Side-chain changes in an antibody Fv directed at a Bdellovibrio helicase

Target, from a Bdellovibrio helicase: MKRSNELLPFTSDGCSMSPNGTPKEPEAFLQCCVRHDYHYWQGGTVEQKAGADEELRSCISNASDKKTGDLYWVGVRVGGGPEFKTPFRWGYGWRQHRGYDALSADEEEQVFTKTKDIDWDGIYRSLKK

Starting heavy-chain and light-chain variable domains: VH: EVQLQESGPSLVKPSQTLSLTCSVTGDSVSTVSWSWIRKFPGNKLEYMGYISPGGSTYYHPSLKSRISITRDTSKNQYYLQLNSVTTEDTATYYCARARLDYWGQGTSVTVSS VL: DIVLTQSPATLSVTPGDSVSLSCRASQSVNFNLHWYQQKSHESPRLLIKYISLLESGIPSRFSGSGSGTDFTLSINSVETEDFGMYFCQQDASSNSTFGGGTKLEIK

Predicted structure:
Amino acid sequence: MKRSNELLPFTSDGCSMSPNGTPKEPEAFLQCCVRHDYHYWQGGTVEQKAGADEELRSCISNASDKKTGDLYWVGVRVGGGPEFKTPFRWGYGWRQHRGYDALSADEEEQVFTKTKDIDWDGIYRSLKK
Amino acid sequence: EVQLQESGPSLVKPSQTLSLTCSVTGDSVSTVSWSWIRKFPGNKLEYMGYISPGGSTYYHPSLKSRISITRDTSKNQYYLQLNSVTTEDTATYYCARARLDYWGQGTSVTVSS
Amino acid sequence: DIVLTQSPATLSVTPGDSVSLSCRASQSVNFNLHWYQQKSHESPRLLIKYISLLESGIPSRFSGSGSGTDFTLSINSVETEDFGMYFCQQDASSNSTFGGGTKLEIK
Repeated sequence: MKRSNELLPFTSDGCSMSPNGTPKEPEAFLQCCVRHDYHYWQGGTVEQKAGADEELRSCISNASDKKTGDLYWVGVRVGGGPEFKTPFRWGYGWRQHRGYDALSADEEEQVFTKTKDIDWDGIYRSLKK
Repeated sequence: EVQLQESGPSLVKPSQTLSLTCSVTGDSVSTVSWSWIRKFPGNKLEYMGYISPGGSTYYHPSLKSRISITRDTSKNQYYLQLNSVTTEDTATYYCARARLDYWGQGTSVTVSS
Repeated sequence: DIVLTQSPATLSVTPGDSVSLSCRASQSVNFNLHWYQQKSHESPRLLIKYISLLESGIPSRFSGSGSGTDFTLSINSVETEDFGMYFCQQDASSNSTFGGGTKLEIK
């Protein structure tokens, strides 16, 4: 009997283990990190992870400076891999670890259905406290 | 490889029901969601709705009173039914996987007396 | 409905030119904004998802940017195969909508 994986509801802690912004703009990176969490939640290939990490770098660089963007990028390149059991590693939304496997049609369907249920305003409100 | 093919009439009279079939190969109509999209003259695209693996449906609110999406898992087909058509329903109709990564070739439907 | 307004309606260019196509949303679509190409007599083809992530097999000369309500599709050094229609699409809500399209044509 074929065993399918299960995608859990999307959650985000903003910029995990890092500030969501600067002292002057304490939420400047929040949308960058939530977007990055969304891609990490669904996981996928190593190329897709590299793209998501580069998006984070660019987003934070534009919100602050290149040094800060590079720092956050290094953090996710070093600690974001799917082999870790951290709460926000690559593919963290799946009950079973999947490494860098491309999403199957069933897995992409679960991303589709669960994405429709995301309350984006609620996510951001909870992170801005 | 996922392939989709629309079939059905090219001409429908006003007030009649438009019925289209999408034949799917390379994937299952019972394990993922499948959608219908149409393109009006003038290149305007409209997302009409989808049917989920559990059989529940989503329909665009403007069509909800007239549209039905169903499937036949034994034939690996799903269907569009649009009631009470008018000339404003003239369009090219596409079936697609609901994530819109695979599309059929499209079928042109004209609503005319 | 969330209205997506694409501009310009038509863009005439010579192969080798670099171009930018605009998509503006009537309200925030977060990052749930996708781009499709449709050539004559073909079905739409997904190019870019979530503002900037290229779909597998799409040439790197395509790129996307933007946030919230203002989005851009960029083509660096247009090739003859790139002429056709381009559509943006949002799925931030269950009522997905498309933009009106931009026609990219040879000058």

The site is a helical surface where acidic Glu108 and Glu109 and basic Arg35 and Lys116 accompany the aromatic Tyr38, Phe112 and Trp120. The heavy chain initially covers Glu108, Glu109 and Phe112, and the light chain covers Arg35, Tyr38 and Trp120. All structures and binding outcomes here are computational predictions, with no assay behind them. Numbering runs sequentially along each chain, and residues without a chain label belong to the target. Each candidate is built from and compared with the reference, the best design so far.

The first candidate combines heavy-chain S33K with light-chain S52A. The heavy-chain serine hydrogen-bonds to Glu109 and rests against Phe112, while the light-chain serine hydrogen-bonds to Arg35 and Glu55. The pair is predicted to weaken binding greatly. No reliable complex emerges, perhaps because both hydroxyls are lost and lysine needs more room.

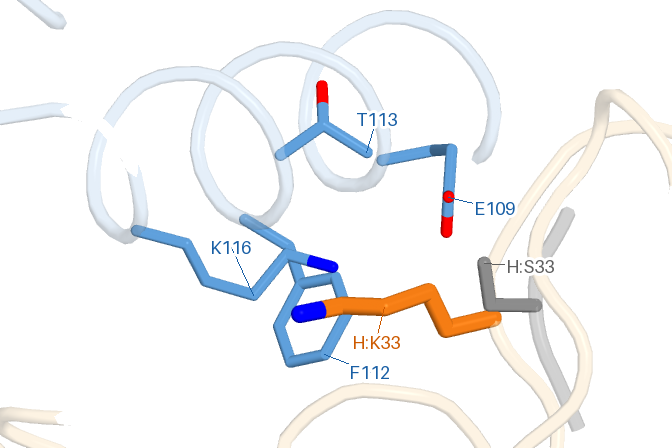
Heavy-chain S33K on the earlier pose near Glu109 and Phe112, with the old side chain gray, the new one orange and target residues blue. Here and below, any dashes link polar atoms that lie close in one sampled model; the description keeps to bonds found in a majority of the models.

Heavy-chain A98D and R99I alter CDR-H3, where the alanine touches Phe112 and the arginine forms a salt bridge with Glu108. In the model, this variant engages the target far less strongly than the reference does. Its placement is uncertain, but removing a positive charge and adding a negative one plausibly suits this acidic patch poorly.

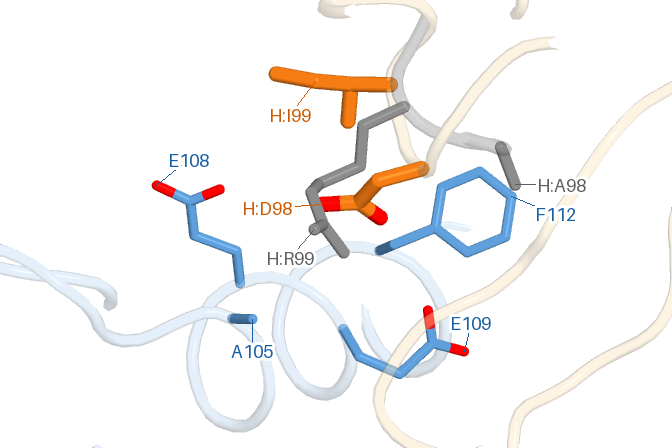
Heavy-chain A98D and R99I on the earlier pose, near Glu108, Glu109 and Phe112.

Light-chain D91S and S96D replace two CDR-L3 residues that make no consistent target contact. Against the reference, the pair likely wins on predicted binding, and it is carried forward. Light-chain Asp96 forms a salt bridge with Lys116, which the new serine only grazes, although light-chain Tyr50 loses a backbone hydrogen bond to Arg35. Moving the carboxylate within reach of the lysine probably accounts for the gain.

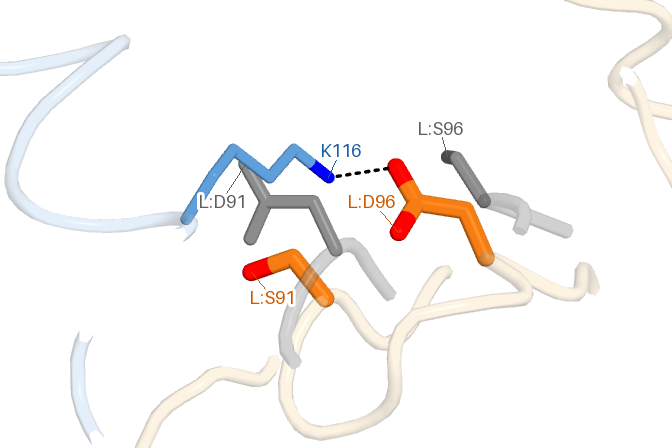
Light-chain D91S and S96D beside Lys116.

Heavy-chain A98P is next joined by light-chain S52H and D96E, at positions contacting Phe112, the Arg35 and Glu55 pair, and Lys116, respectively. With these changes, the target is expected to find the binder a far looser partner. No dependable pose results. Proline may strain its loop, and the longer histidine and glutamate may misplace their polar groups.

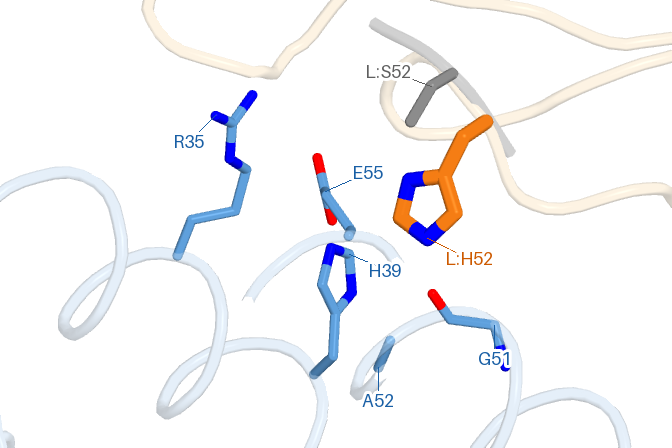
Light-chain S52H near Arg35, His39 and Glu55.

Heavy-chain P53V replaces a CDR-H2 proline lying against Glu109, and light-chain S91G removes the side chain grazing Lys116. Predicted binding by this variant trails that of the reference. The valine still meets Glu109, and new backbone hydrogen bonds reach Lys116 and Arg35, but the light chain loses packing against Trp120, His39 and Glu55. Greater loop flexibility may be responsible.

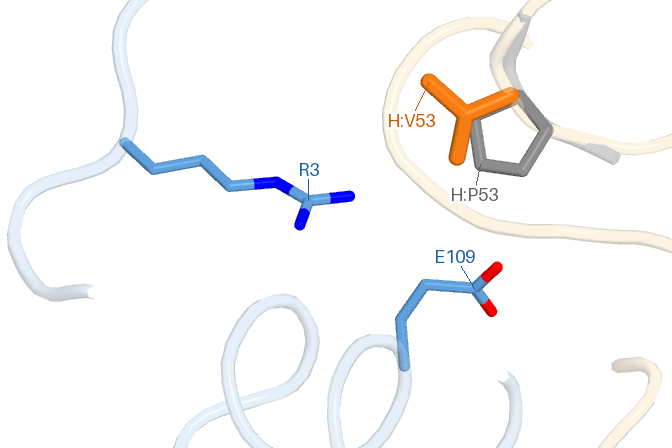
Heavy-chain P53V with Arg3 and Glu109.

Heavy-chain S33D alters the serine bonded to Glu109. It comes with light-chain Y50A and L53F in CDR-L2, where the tyrosine hydrogen-bonds to Tyr38 and packs against it and His39, and the leucine touches His39 and Glu55. The three are predicted to weaken binding sharply. The complex is poorly defined; repulsion between aspartate and Glu109 and loss of the tyrosine ring are both plausible causes.

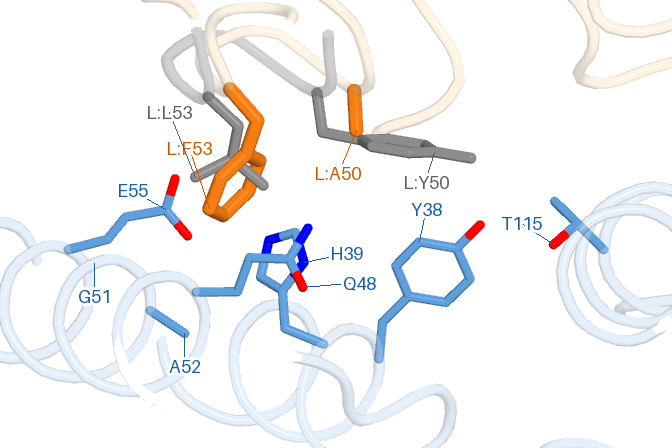
Light-chain Y50A and L53F near Tyr38, His39 and Glu55.

Heavy-chain Y50W enlarges a ring resting on Phe112, while light-chain F31L replaces one nestled among Val34, Arg35, Tyr38 and Trp120. The modelled variant engages the target much less strongly than the reference does, and settles into no trustworthy pose. Tryptophan may crowd its site, or leucine may fill its own too sparsely.

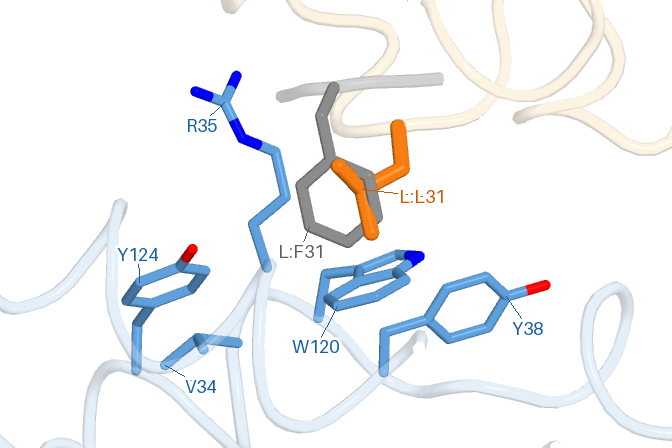
Light-chain F31L among Val34, Arg35, Tyr38 and Trp120.

Another candidate pairs heavy-chain S33G with light-chain Y50S and I51T, whose original residues contact Glu109 and Phe112, Tyr38 and His39, and Arg35, respectively. Against the reference, it likely loses by a wide margin on predicted binding. Its orientation is unresolved, but every replacement is smaller, which suggests that too much contact surface is removed.

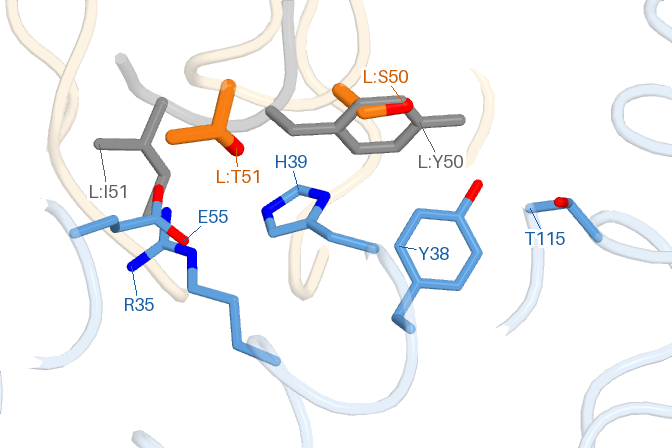
Light-chain Y50S and I51T near Arg35, Tyr38 and His39.

Heavy-chain T31S trims a threonine that brushes Asp106 and Glu109, and light-chain N30Y replaces a CDR-L1 asparagine lying on Trp120. If both are introduced, the target is expected to find the binder a far tighter partner, and this candidate becomes the reference. Light-chain Tyr30 spreads across Trp120, Asp121 and Tyr124 and hydrogen-bonds to Asp121, while light-chain Tyr50 regains its backbone bond to Arg35. The new serine scarcely reaches Glu109, so the likelier contributor is Tyr30 of the light chain, whose ring and hydroxyl suit a patch both aromatic and acidic.

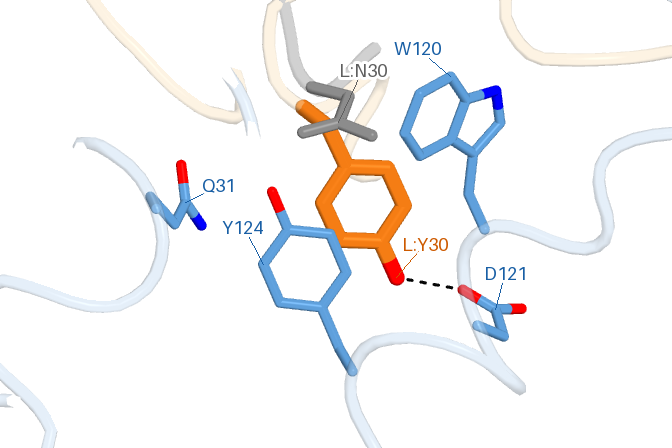
Light-chain N30Y beside Trp120, Asp121 and Tyr124.

Light-chain F31Y, I51F and L53P alter the phenylalanine between Arg35 and Trp120, the isoleucine on Arg35, and the leucine on His39 and Glu55. Predicted binding falls far behind that of the reference. The new tyrosine contacts only Gln31 and Arg35, and the proline hardly reaches Glu55. The new phenylalanine gains Tyr38 and His39, but light-chain Ser52 loses both hydrogen bonds, suggesting that these loops no longer seat properly.

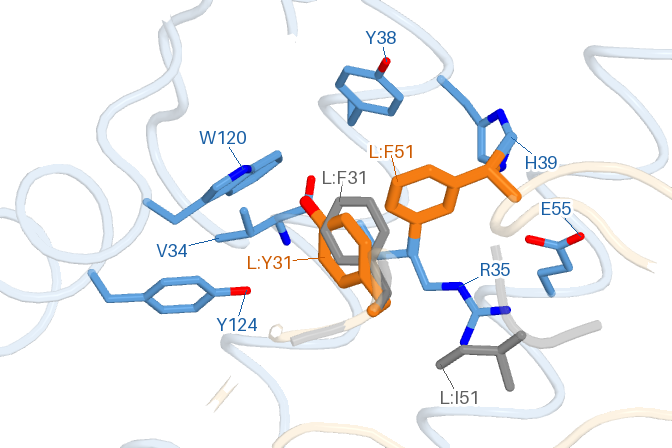
Light-chain F31Y and I51F near Arg35, Tyr38, His39 and Trp120.

Heavy-chain R99Y replaces the arginine that pairs with Glu108 and now also touches Phe112, while light-chain N32F replaces an asparagine on Trp120. Together they are predicted to weaken binding greatly. No credible pose is found, so contacts cannot show which ring is poorly accommodated.

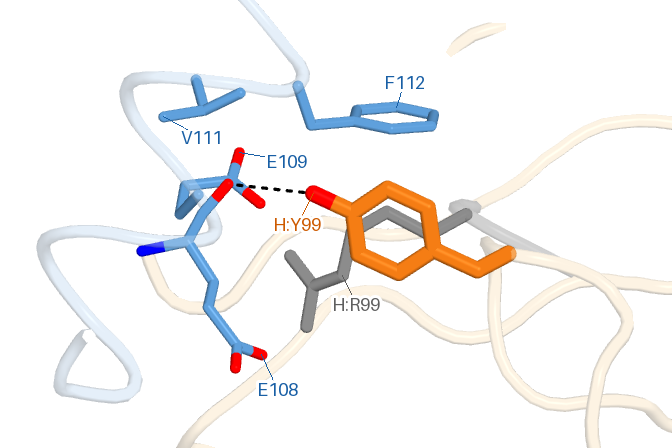
Heavy-chain R99Y near Glu108, Val111 and Phe112.

Light-chain N32F, at the Trp120 contact, is then combined with light-chain S94K, at a serine just reaching Lys116. The variant is computed to engage the target less strongly than the reference does. The phenylalanine packs against Tyr38, Thr115 and Trp120, while the lysine only skims Lys116. Light-chain Tyr30 loses its packing on Asp121, so the added bulk may disturb a useful neighbor.

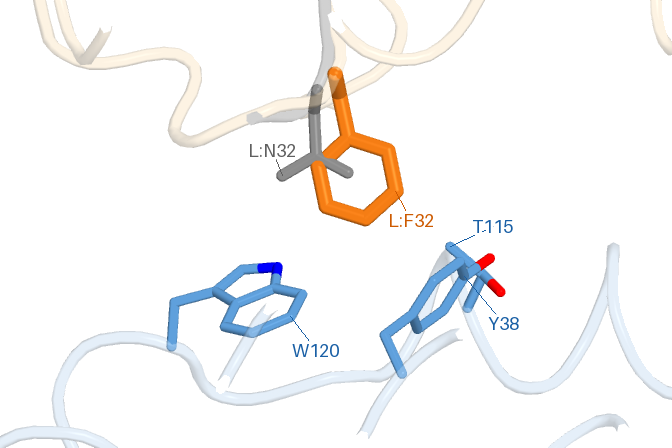
Light-chain N32F among Tyr38, Thr115 and Trp120.

Heavy-chain R99Y and light-chain D96Q replace the partners of Glu108 and Lys116. Against the reference, the pair likely loses heavily on predicted binding. The tyrosine packs on Glu108 and Phe112 and hydrogen-bonds to the target backbone, but the glutamine makes no lasting contact. Giving up both salt bridges at once is a probable cause.

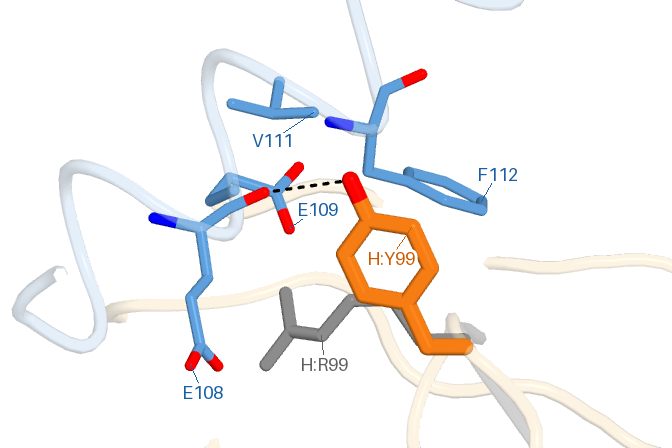
Heavy-chain R99Y beside Glu108 and Phe112.

Heavy-chain Y50T and R99A shorten two residues on Phe112, the second also paired with Glu108. With both in place, the target is expected to find the binder a much looser partner. Each replacement only grazes Phe112, suggesting that this ring needs substantial cover, especially once the salt bridge is gone.

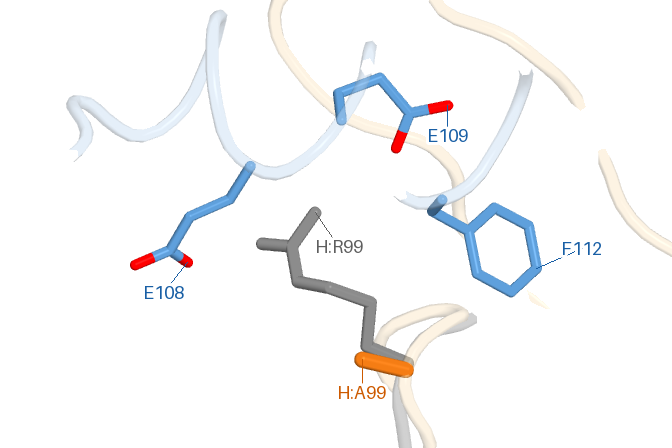
Heavy-chain R99A near Glu108 and Phe112.

Heavy-chain S52T and R99Y are combined with light-chain S94K. The heavy-chain serine has no regular contact, the arginine meets Glu108 and Phe112, and the light-chain serine brushes Lys116. Predicted binding surpasses that of the reference, and all three changes are kept. Heavy-chain Thr52 and the heavy-chain Gly54 backbone hydrogen-bond to Glu109, taking over from heavy-chain Ser33. Heavy-chain Tyr99 packs on Phe112, and light-chain Lys94 forms a salt bridge with Asp117. These contacts may offset the lost Glu108 bridge, though R99Y and S94K both appear in poorer candidates and neither can be credited alone.

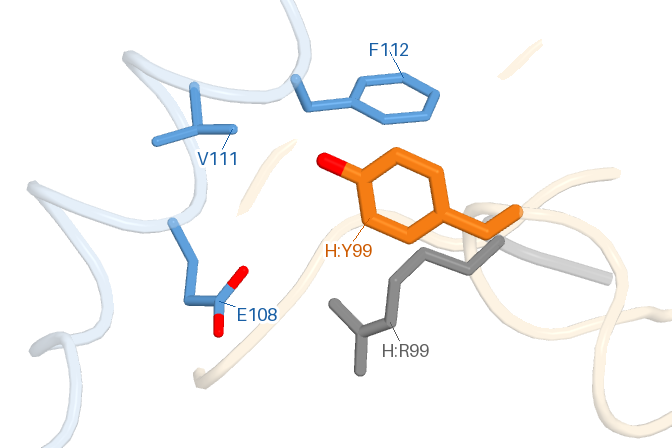
Heavy-chain R99Y near Glu108, Val111 and Phe112, with the old binder laid onto the new pose.

This candidate is the best overall, with a confidently modelled interface and far better predicted binding than the start. It carries heavy-chain T31S, S52T and R99Y and light-chain N30Y, D91S, S94K and S96D.

Final sequences: VH: EVQLQESGPSLVKPSQTLSLTCSVTGDSVSSVSWSWIRKFPGNKLEYMGYITPGGSTYYHPSLKSRISITRDTSKNQYYLQLNSVTTEDTATYYCARAYLDYWGQGTSVTVSS VL: DIVLTQSPATLSVTPGDSVSLSCRASQSVYFNLHWYQQKSHESPRLLIKYISLLESGIPSRFSGSGSGTDFTLSINSVETEDFGMYFCQQSASKNDTFGGGTKLEIK

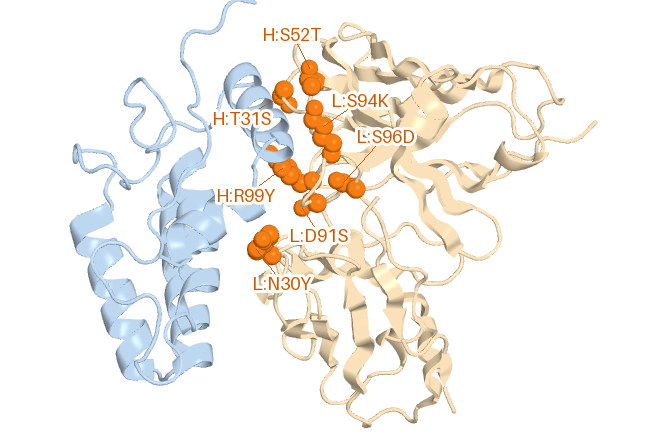
The final complex, with the target pale blue, the binder pale orange and side chains that differ from the start as orange spheres.

Although no change is tested alone, the predictions favor broad aromatic cover. Light-chain Tyr30 spans Trp120, Asp121 and Tyr124, light-chain Phe31 and Tyr50 lie against Arg35 and Tyr38, and heavy-chain Tyr50 and Tyr99 cover Phe112 alongside the small heavy-chain Ala98. They also favor small hydroxyl side chains at position 52 of both chains, facing Glu109 and Arg35, and complementary charges at light-chain 96 and 94, facing Lys116 and Asp117. The Glu108 salt bridge appears dispensable when other contacts compensate. The predictions discourage shrinking the aromatic anchors, adding acidic residues beside the glutamates, crowding light-chain position 32 and abandoning the charge pair with Lys116.